The target was Barrier-to-autointegration factor B-like.

Target sequence: MSSTSQKHRDFMAEPMGDKPVRCLAGIGDALGKKLEDKGFDKTYVVLGQFLVLKKDEELFREWLKDVCGANIKQARDCFGCLKEWCDAFL

Starting binder sequence: SYDAEKAAFKEVARKHAKGNPQNAREAEDILAFERAGFTDPEDRKDLMILAVFAALIFSAPGFLSPLMRSRYRELLERLREAKRQ

Here is the predicted structure of the unmutated complex.
Amino acid sequence: MSSTSQKHRDFMAEPMGDKPVRCLAGIGDALGKKLEDKGFDKTYVVLGQFLVLKKDEELFREWLKDVCGANIKQARDCFGCLKEWCDAFL
Amino acid sequence: SYDAEKAAFKEVARKHAKGNPQNAREAEDILAFERAGFTDPEDRKDLMILAVFAALIFSAPGFLSPLMRSRYRELLERLREAKRQ
């Protein structure tokens, strides 16, 4: 990734723990609210879904679009956050 | 760091294990694995994955696929066996 947002860097700087879902890159107030309404209020819950989808980018982006209306850039940023975390710790 | 990430998920799992005897029992197994001091890289990776799955299963059981529950149980049993050896 040649271009990593500050939000992505901030996400990686502290343990994931029970961070609210808005801490994920690409997930702002609007998308975060929609995710929270569907029960995905913490990043580890979204991580769980990411793992269910076998870390597949296309499947994850399609799911994120379906659940909260994420556009391709938002979904790619969110995927990048989760992928990097998994590469470092899993 | 690996230890910091693992500790954070263990805290989430412990928080949601309160009042649930099954979750509390499994949280104790995870704590015992930590004390066992696994040195094999694959065991350490599996312990991190187990901590993540425990946090998720204890806090949001209604959203989990059967696949994730199956993998959780497989990891739990594999580490139980590894601890015995």

All structures and outcomes described here were computed by a prediction model, and none was measured in a laboratory.

The first step combined Met48Ser, Ile49Pro and Leu56Gln in helix 3 of the binder. Met48 and Ile49 had rested against the target's Leu90, and Leu56 against its Tyr44, Val45 and Gly48. Predicted binding was much weaker than for the parent, meaning the best design so far, and the mutations were dropped. The variant could not be placed reliably on the target. Proline tends to break helices and polar groups are costly to bury, so any of the three could have contributed.

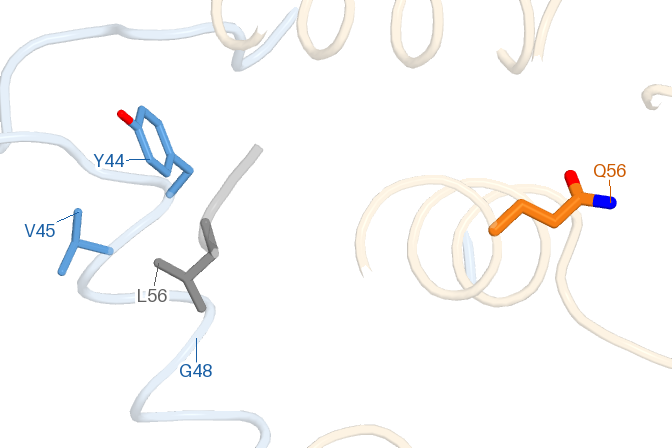
Leu56Gln overlaid on the parent's pose near target Tyr44, Val45 and Gly48, with the old side chain gray, the new one orange and target residues blue. Here and below, any dashes link polar atoms that lie close in one sampled model; the text goes by what most predictions agree on, which may be fewer bonds.

Step 2 made Ala8His in helix 1, where the alanine had only grazed the target's Pro15 and Gly17. The mutation was predicted to diminish binding and was not kept. No dependable binding geometry emerged. A histidine ring may have needed more room than was available beside this target loop.

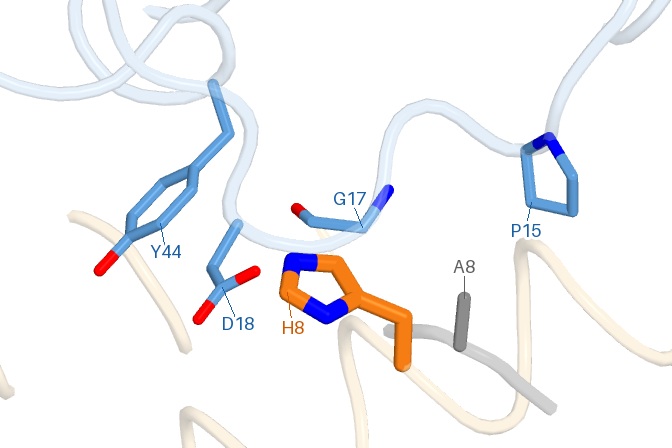
Ala8His with target Pro15, Gly17, Asp18 and Tyr44.

Step 3 introduced Ala55Val, Leu56Lys and Ser59Val in helix 3. All three original residues met the target's Tyr44: Ala55 lightly, Leu56 as part of a patch with target Val45 and Gly48, and Ser59 through both packing and a hydrogen bond. Predicted binding was reduced, and the parent stayed. The new contacts were uncertain. Losing the serine hydroxyl and placing a charge on a nonpolar patch were both plausible costs, but this step could not separate them.

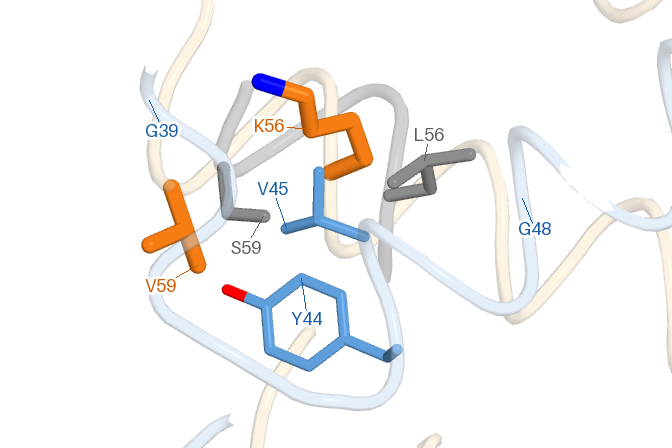
Leu56Lys and Ser59Val with target Gly39, Tyr44, Val45 and Gly48.

Step 4 tested Glu5Met in helix 1. The glutamate had lain against the target's Pro15, Trp85 and Phe89 while hydrogen bonding to Trp85 and to the backbone of Met16. The change was predicted to be deleterious and was set aside. The model gave no trustworthy arrangement of the complex. Methionine has a similar reach but no carboxylate, which suggested that the hydrogen bonds mattered.

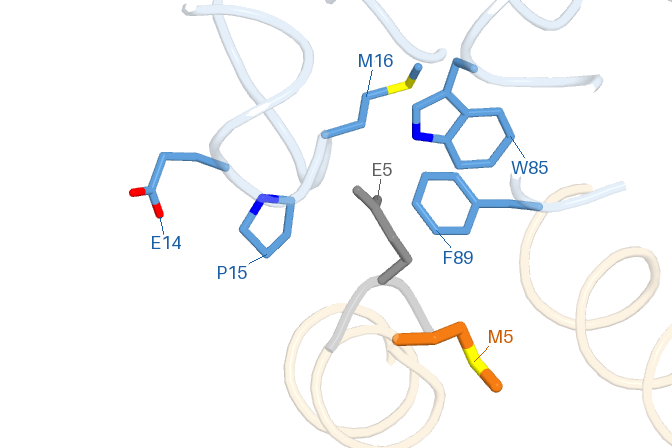
Glu5Met overlaid on the parent's pose, with target Pro15, Met16, Trp85 and Phe89.

Step 5 brought together Glu5Asn, Phe53Arg and Ser65Val. Glu5 had supplied those two hydrogen bonds, Phe53 in helix 3 had leaned on the target's Leu51, and Ser65, in a binder loop, had brushed target Val52. Predicted binding was weaker, so none was retained. With the variant's position unresolved, the cause was open: a shorter residue at 5, a charge beside a leucine or an altered loop could each have hurt.

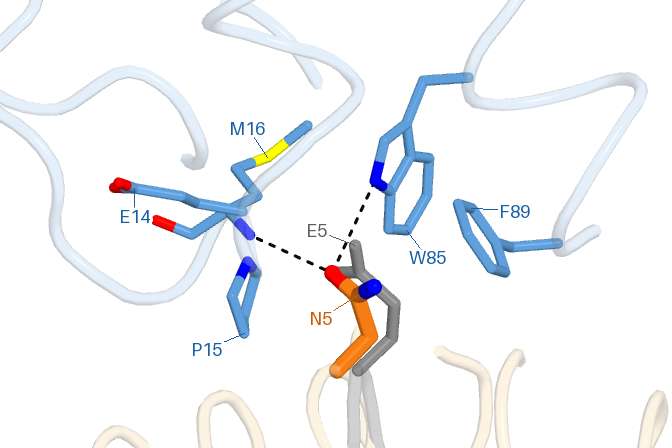
Glu5Asn from the triple mutant, with target Pro15, Met16, Trp85 and Phe89.

Step 6 applied Glu5Asn alone, replacing the glutamate that linked target Met16 and Trp85. This was enough to reduce predicted binding, and Glu5 stayed. Again the contacts could not be assigned. Asparagine can form hydrogen bonds, but it is shorter and uncharged, so the site probably required more than polarity.

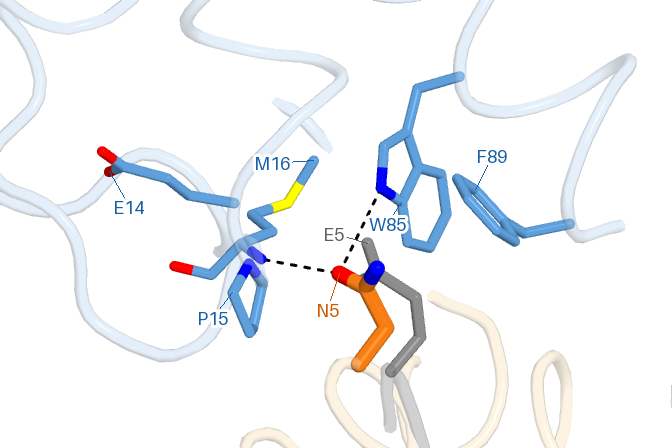
Glu5Asn as a single mutation, with target Pro15, Met16, Trp85 and Phe89.

Step 7 made Met68Leu in helix 4, where methionine had covered the target's Gly48 and Val52. Predicted binding was essentially unchanged, and the parent was retained. Leu68 made no consistent contact with the target. Since that loss had little effect, the methionine's packing seemed to contribute little in this parent.

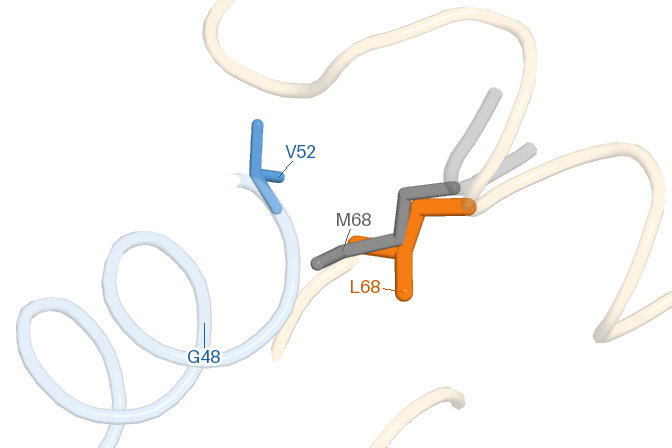
Met68Leu with target Gly48 and Val52.

Step 8 combined Tyr2Glu in helix 1 with Met48Leu and Phe53Met in helix 3. Tyr2 had skimmed the target's Phe89, while Met48 and Phe53 had sat against its Leu90 and Leu51, respectively. Together the mutations were predicted to diminish binding, and they were discarded. No reliable complex was obtained. Both helix 3 replacements were still hydrophobic, so shape may have mattered, although the new charge at position 2 could equally have been responsible.

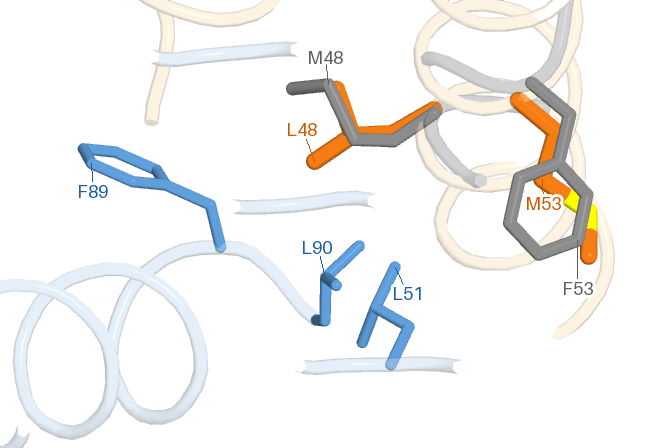
Met48Leu and Phe53Met overlaid on the parent's pose, with target Leu51, Phe89 and Leu90.

In step 9, Glu5Phe put an aromatic ring where glutamate had nestled among the target's Pro15, Trp85 and Phe89. Predicted binding was weaker, and the parent stood. The model could not settle the binder's placement. Although the neighbors were themselves rings, phenylalanine presumably could not make up for the lost hydrogen bonds, and it may also have been too bulky.

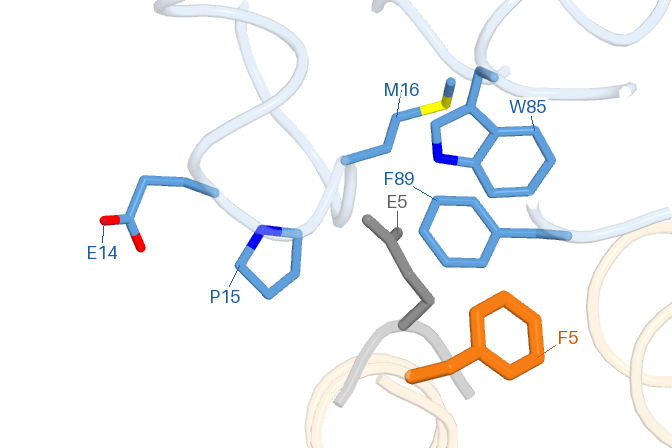
Glu5Phe overlaid on the parent's pose, with target Pro15, Met16, Trp85 and Phe89.

Step 10 tested Ser65Ile in the loop before helix 4, where serine had made only glancing contact with target Val52. Predicted binding was sharply reduced, and the mutation was rejected. The variant had no well-defined docking, and so slight an original contact did not explain the loss. Perhaps the loop's shape depended on a small or polar residue, which would also fit the earlier variant containing Ser65Val.

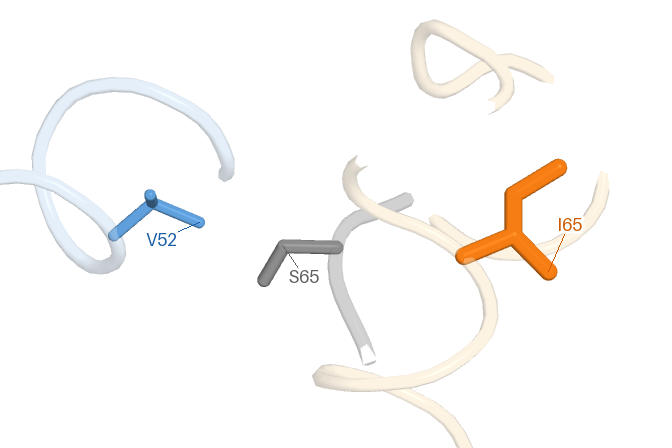
Ser65Ile overlaid on the parent's pose, with target Val52.

Step 11 made Ala55Tyr in helix 3, at a residue just within reach of the target's Tyr44. It was predicted to be deleterious and was not carried forward. Where the new ring sat was uncertain. Crowding near Tyr44 was a reasonable inference, consistent with the earlier variant that included the larger valine here.

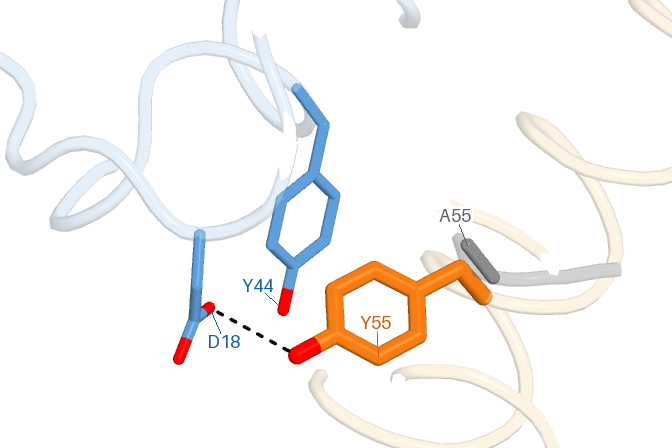
Ala55Tyr with target Asp18 and Tyr44.

Step 12 made Leu56Val in helix 3, where leucine had contacted the target's Tyr44, Val45 and Gly48. Predicted binding was much stronger, and this variant became the parent. Val56 still packed against Tyr44 and Val45 but no longer against Gly48. A shorter side chain that remained nonpolar may have let the helix seat more comfortably. The glutamine and lysine tried earlier, both alongside other mutations, were instead long and polar.

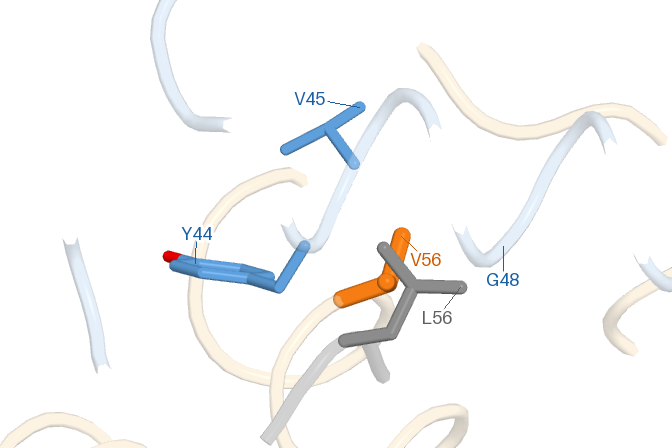
Leu56Val with target Tyr44, Val45 and Gly48.

Step 13 applied Glu5Phe to the new parent, in which Glu5 still touched the target's Pro15, Trp85 and Phe89 and held both hydrogen bonds. The mutation was predicted to diminish binding greatly and was dropped. No credible bound arrangement remained. The gain from Val56 apparently had not made the glutamate dispensable.

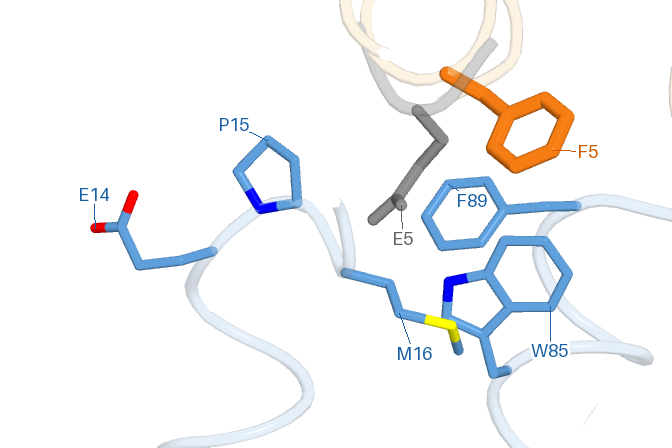
Glu5Phe overlaid on the pose of the Val56 parent, with target Pro15, Met16, Trp85 and Phe89.

Step 14 tested Leu64Ala at a binder loop position that had no lasting contact with the target. The change was predicted to be roughly neutral, so the parent was kept. Alanine likewise stayed clear of the target, suggesting that this side chain mattered little to the interface.

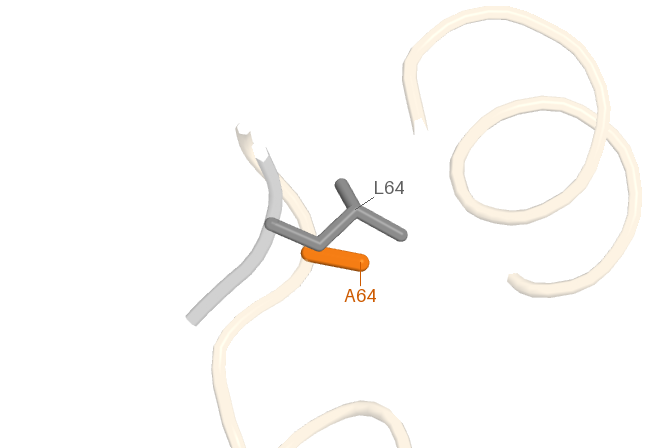
Leu64Ala, with no target residue near enough to be drawn.

Step 15 made Met48Ala in helix 3. In this parent, the methionine lay against both Trp85 and Leu90 of the target. Predicted binding was reduced, and Met48 stayed. Ala48 scarcely reached Leu90, and the binder's Ile49 lost its hold on that residue too. Binder Tyr2, Phe9 and Arg71 gained contacts with target Phe89, Leu47 and Lys54, respectively, but these apparently did not compensate for the loss of hydrophobic packing at the target's C-terminus.

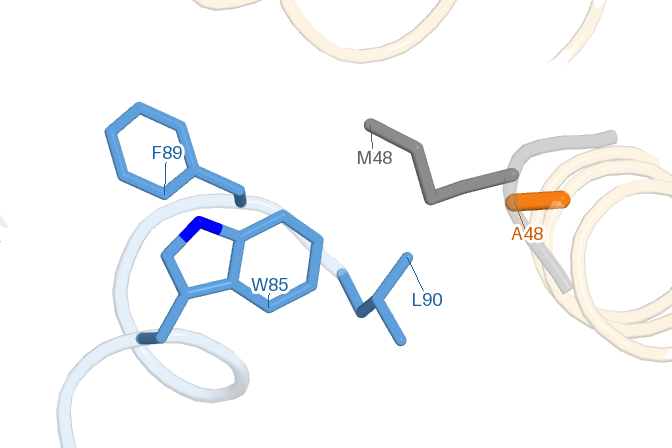
Met48Ala with target Trp85, Phe89 and Leu90.

Step 16 introduced Ser59Glu in helix 3, replacing the serine that hydrogen bonded to target Tyr44. Predicted binding was far weaker, and the mutation was discarded. The glutamate's contacts could not be established. A long, charged side chain probably could not reproduce the close hydrogen bond of a small hydroxyl, a group that the valine tried earlier also lacked.

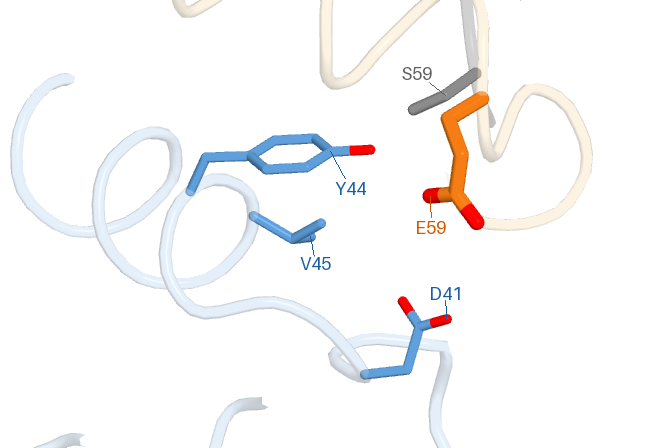
Ser59Glu with target Asp41, Tyr44 and Val45.

Step 17 combined Phe9Ile in helix 1 with Phe63Leu and Leu64Ala in the loop. Phe9 had touched the target's Met16, Tyr44 and Trp85, and Phe63 its Lys38, Gly39 and Phe40, while Leu64 had no regular partner. Predicted binding was improved, and all three passed into the new parent. Ile9 retained only Tyr44, Leu63 retained Gly39 and Phe40, and Ala64 remained off the interface. The binder's Val12 gained packing against target Gly17 and Asp18, so smaller side chains may have allowed a closer fit nearby. Leu64Ala had been neutral alone, which pointed toward the phenylalanine replacements, though neither could be credited individually.

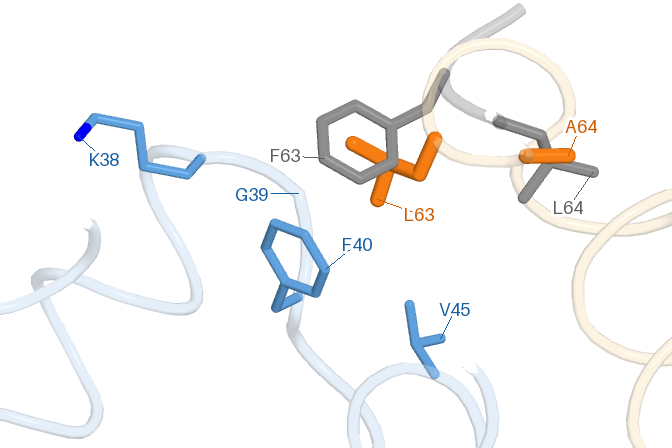
Phe63Leu and Leu64Ala with target Lys38, Gly39, Phe40 and Val45.

Step 18 made Lys10Ile in helix 1, where lysine had no persistent contact with the target. The mutation was predicted to boost binding and was kept. Ile10 had no such contact either, so the interface did not explain the gain. An indirect effect on the binder's own packing was one possibility.

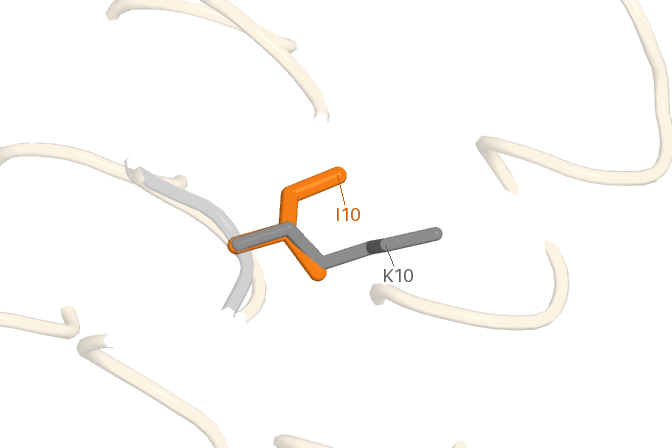
Lys10Ile, with no target residue near enough to be drawn.

The best design overall carried Phe9Ile, Lys10Ile, Leu56Val, Phe63Leu and Leu64Ala. Its interface was modelled with confidence, and its predicted binding was much stronger than that of the starting design.

Final binder sequence: SYDAEKAAIIEVARKHAKGNPQNAREAEDILAFERAGFTDPEDRKDLMILAVFAAVIFSAPGLASPLMRSRYRELLERLREAKRQ

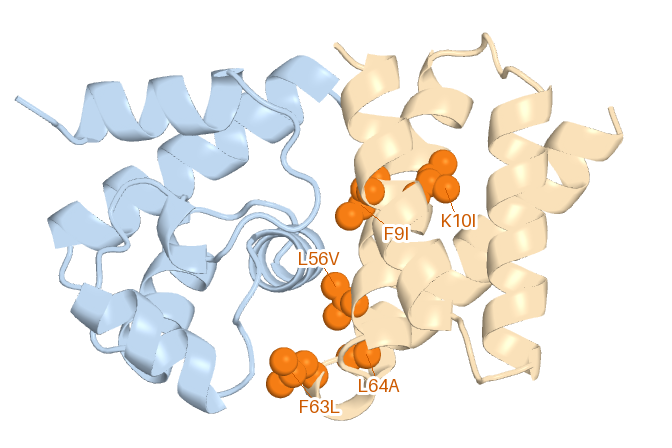
The whole final complex, with the target pale blue, the binder pale orange and the side chains that differ from the start shown as orange spheres.

Taken together, the predictions favored a largely hydrophobic binder face with two well-placed polar residues. One was Glu5, which hydrogen bonded to the target's Trp85 and Met16 backbone and which methionine, asparagine and phenylalanine all failed to replace. The other was Ser59, whose small hydroxyl suited target Tyr44.

Around that tyrosine, the best design used compact nonpolar residues: Ile9, Val12, Ala55 and Val56, with the clearest evidence for valine over leucine at 56. Near target Trp85 and Leu90, the predictions instead favored the long side chain of Met48, with binder Lys45 and Ile49 also meeting Leu90. Binder Val52, Phe53, Leu67 and Met68 covered the target's patch of Leu47, Gly48, Leu51 and Val52, and binder Leu63 met target Gly39 and Phe40, although the individual needs of these positions were less well established.

The predictions argued against large rings at binder positions 8 and 55, glutamate at 59, alanine at 48 and isoleucine in place of Ser65. More tentatively, because those mutations came in groups, they also disfavored proline or polar replacements on the nonpolar face of helix 3.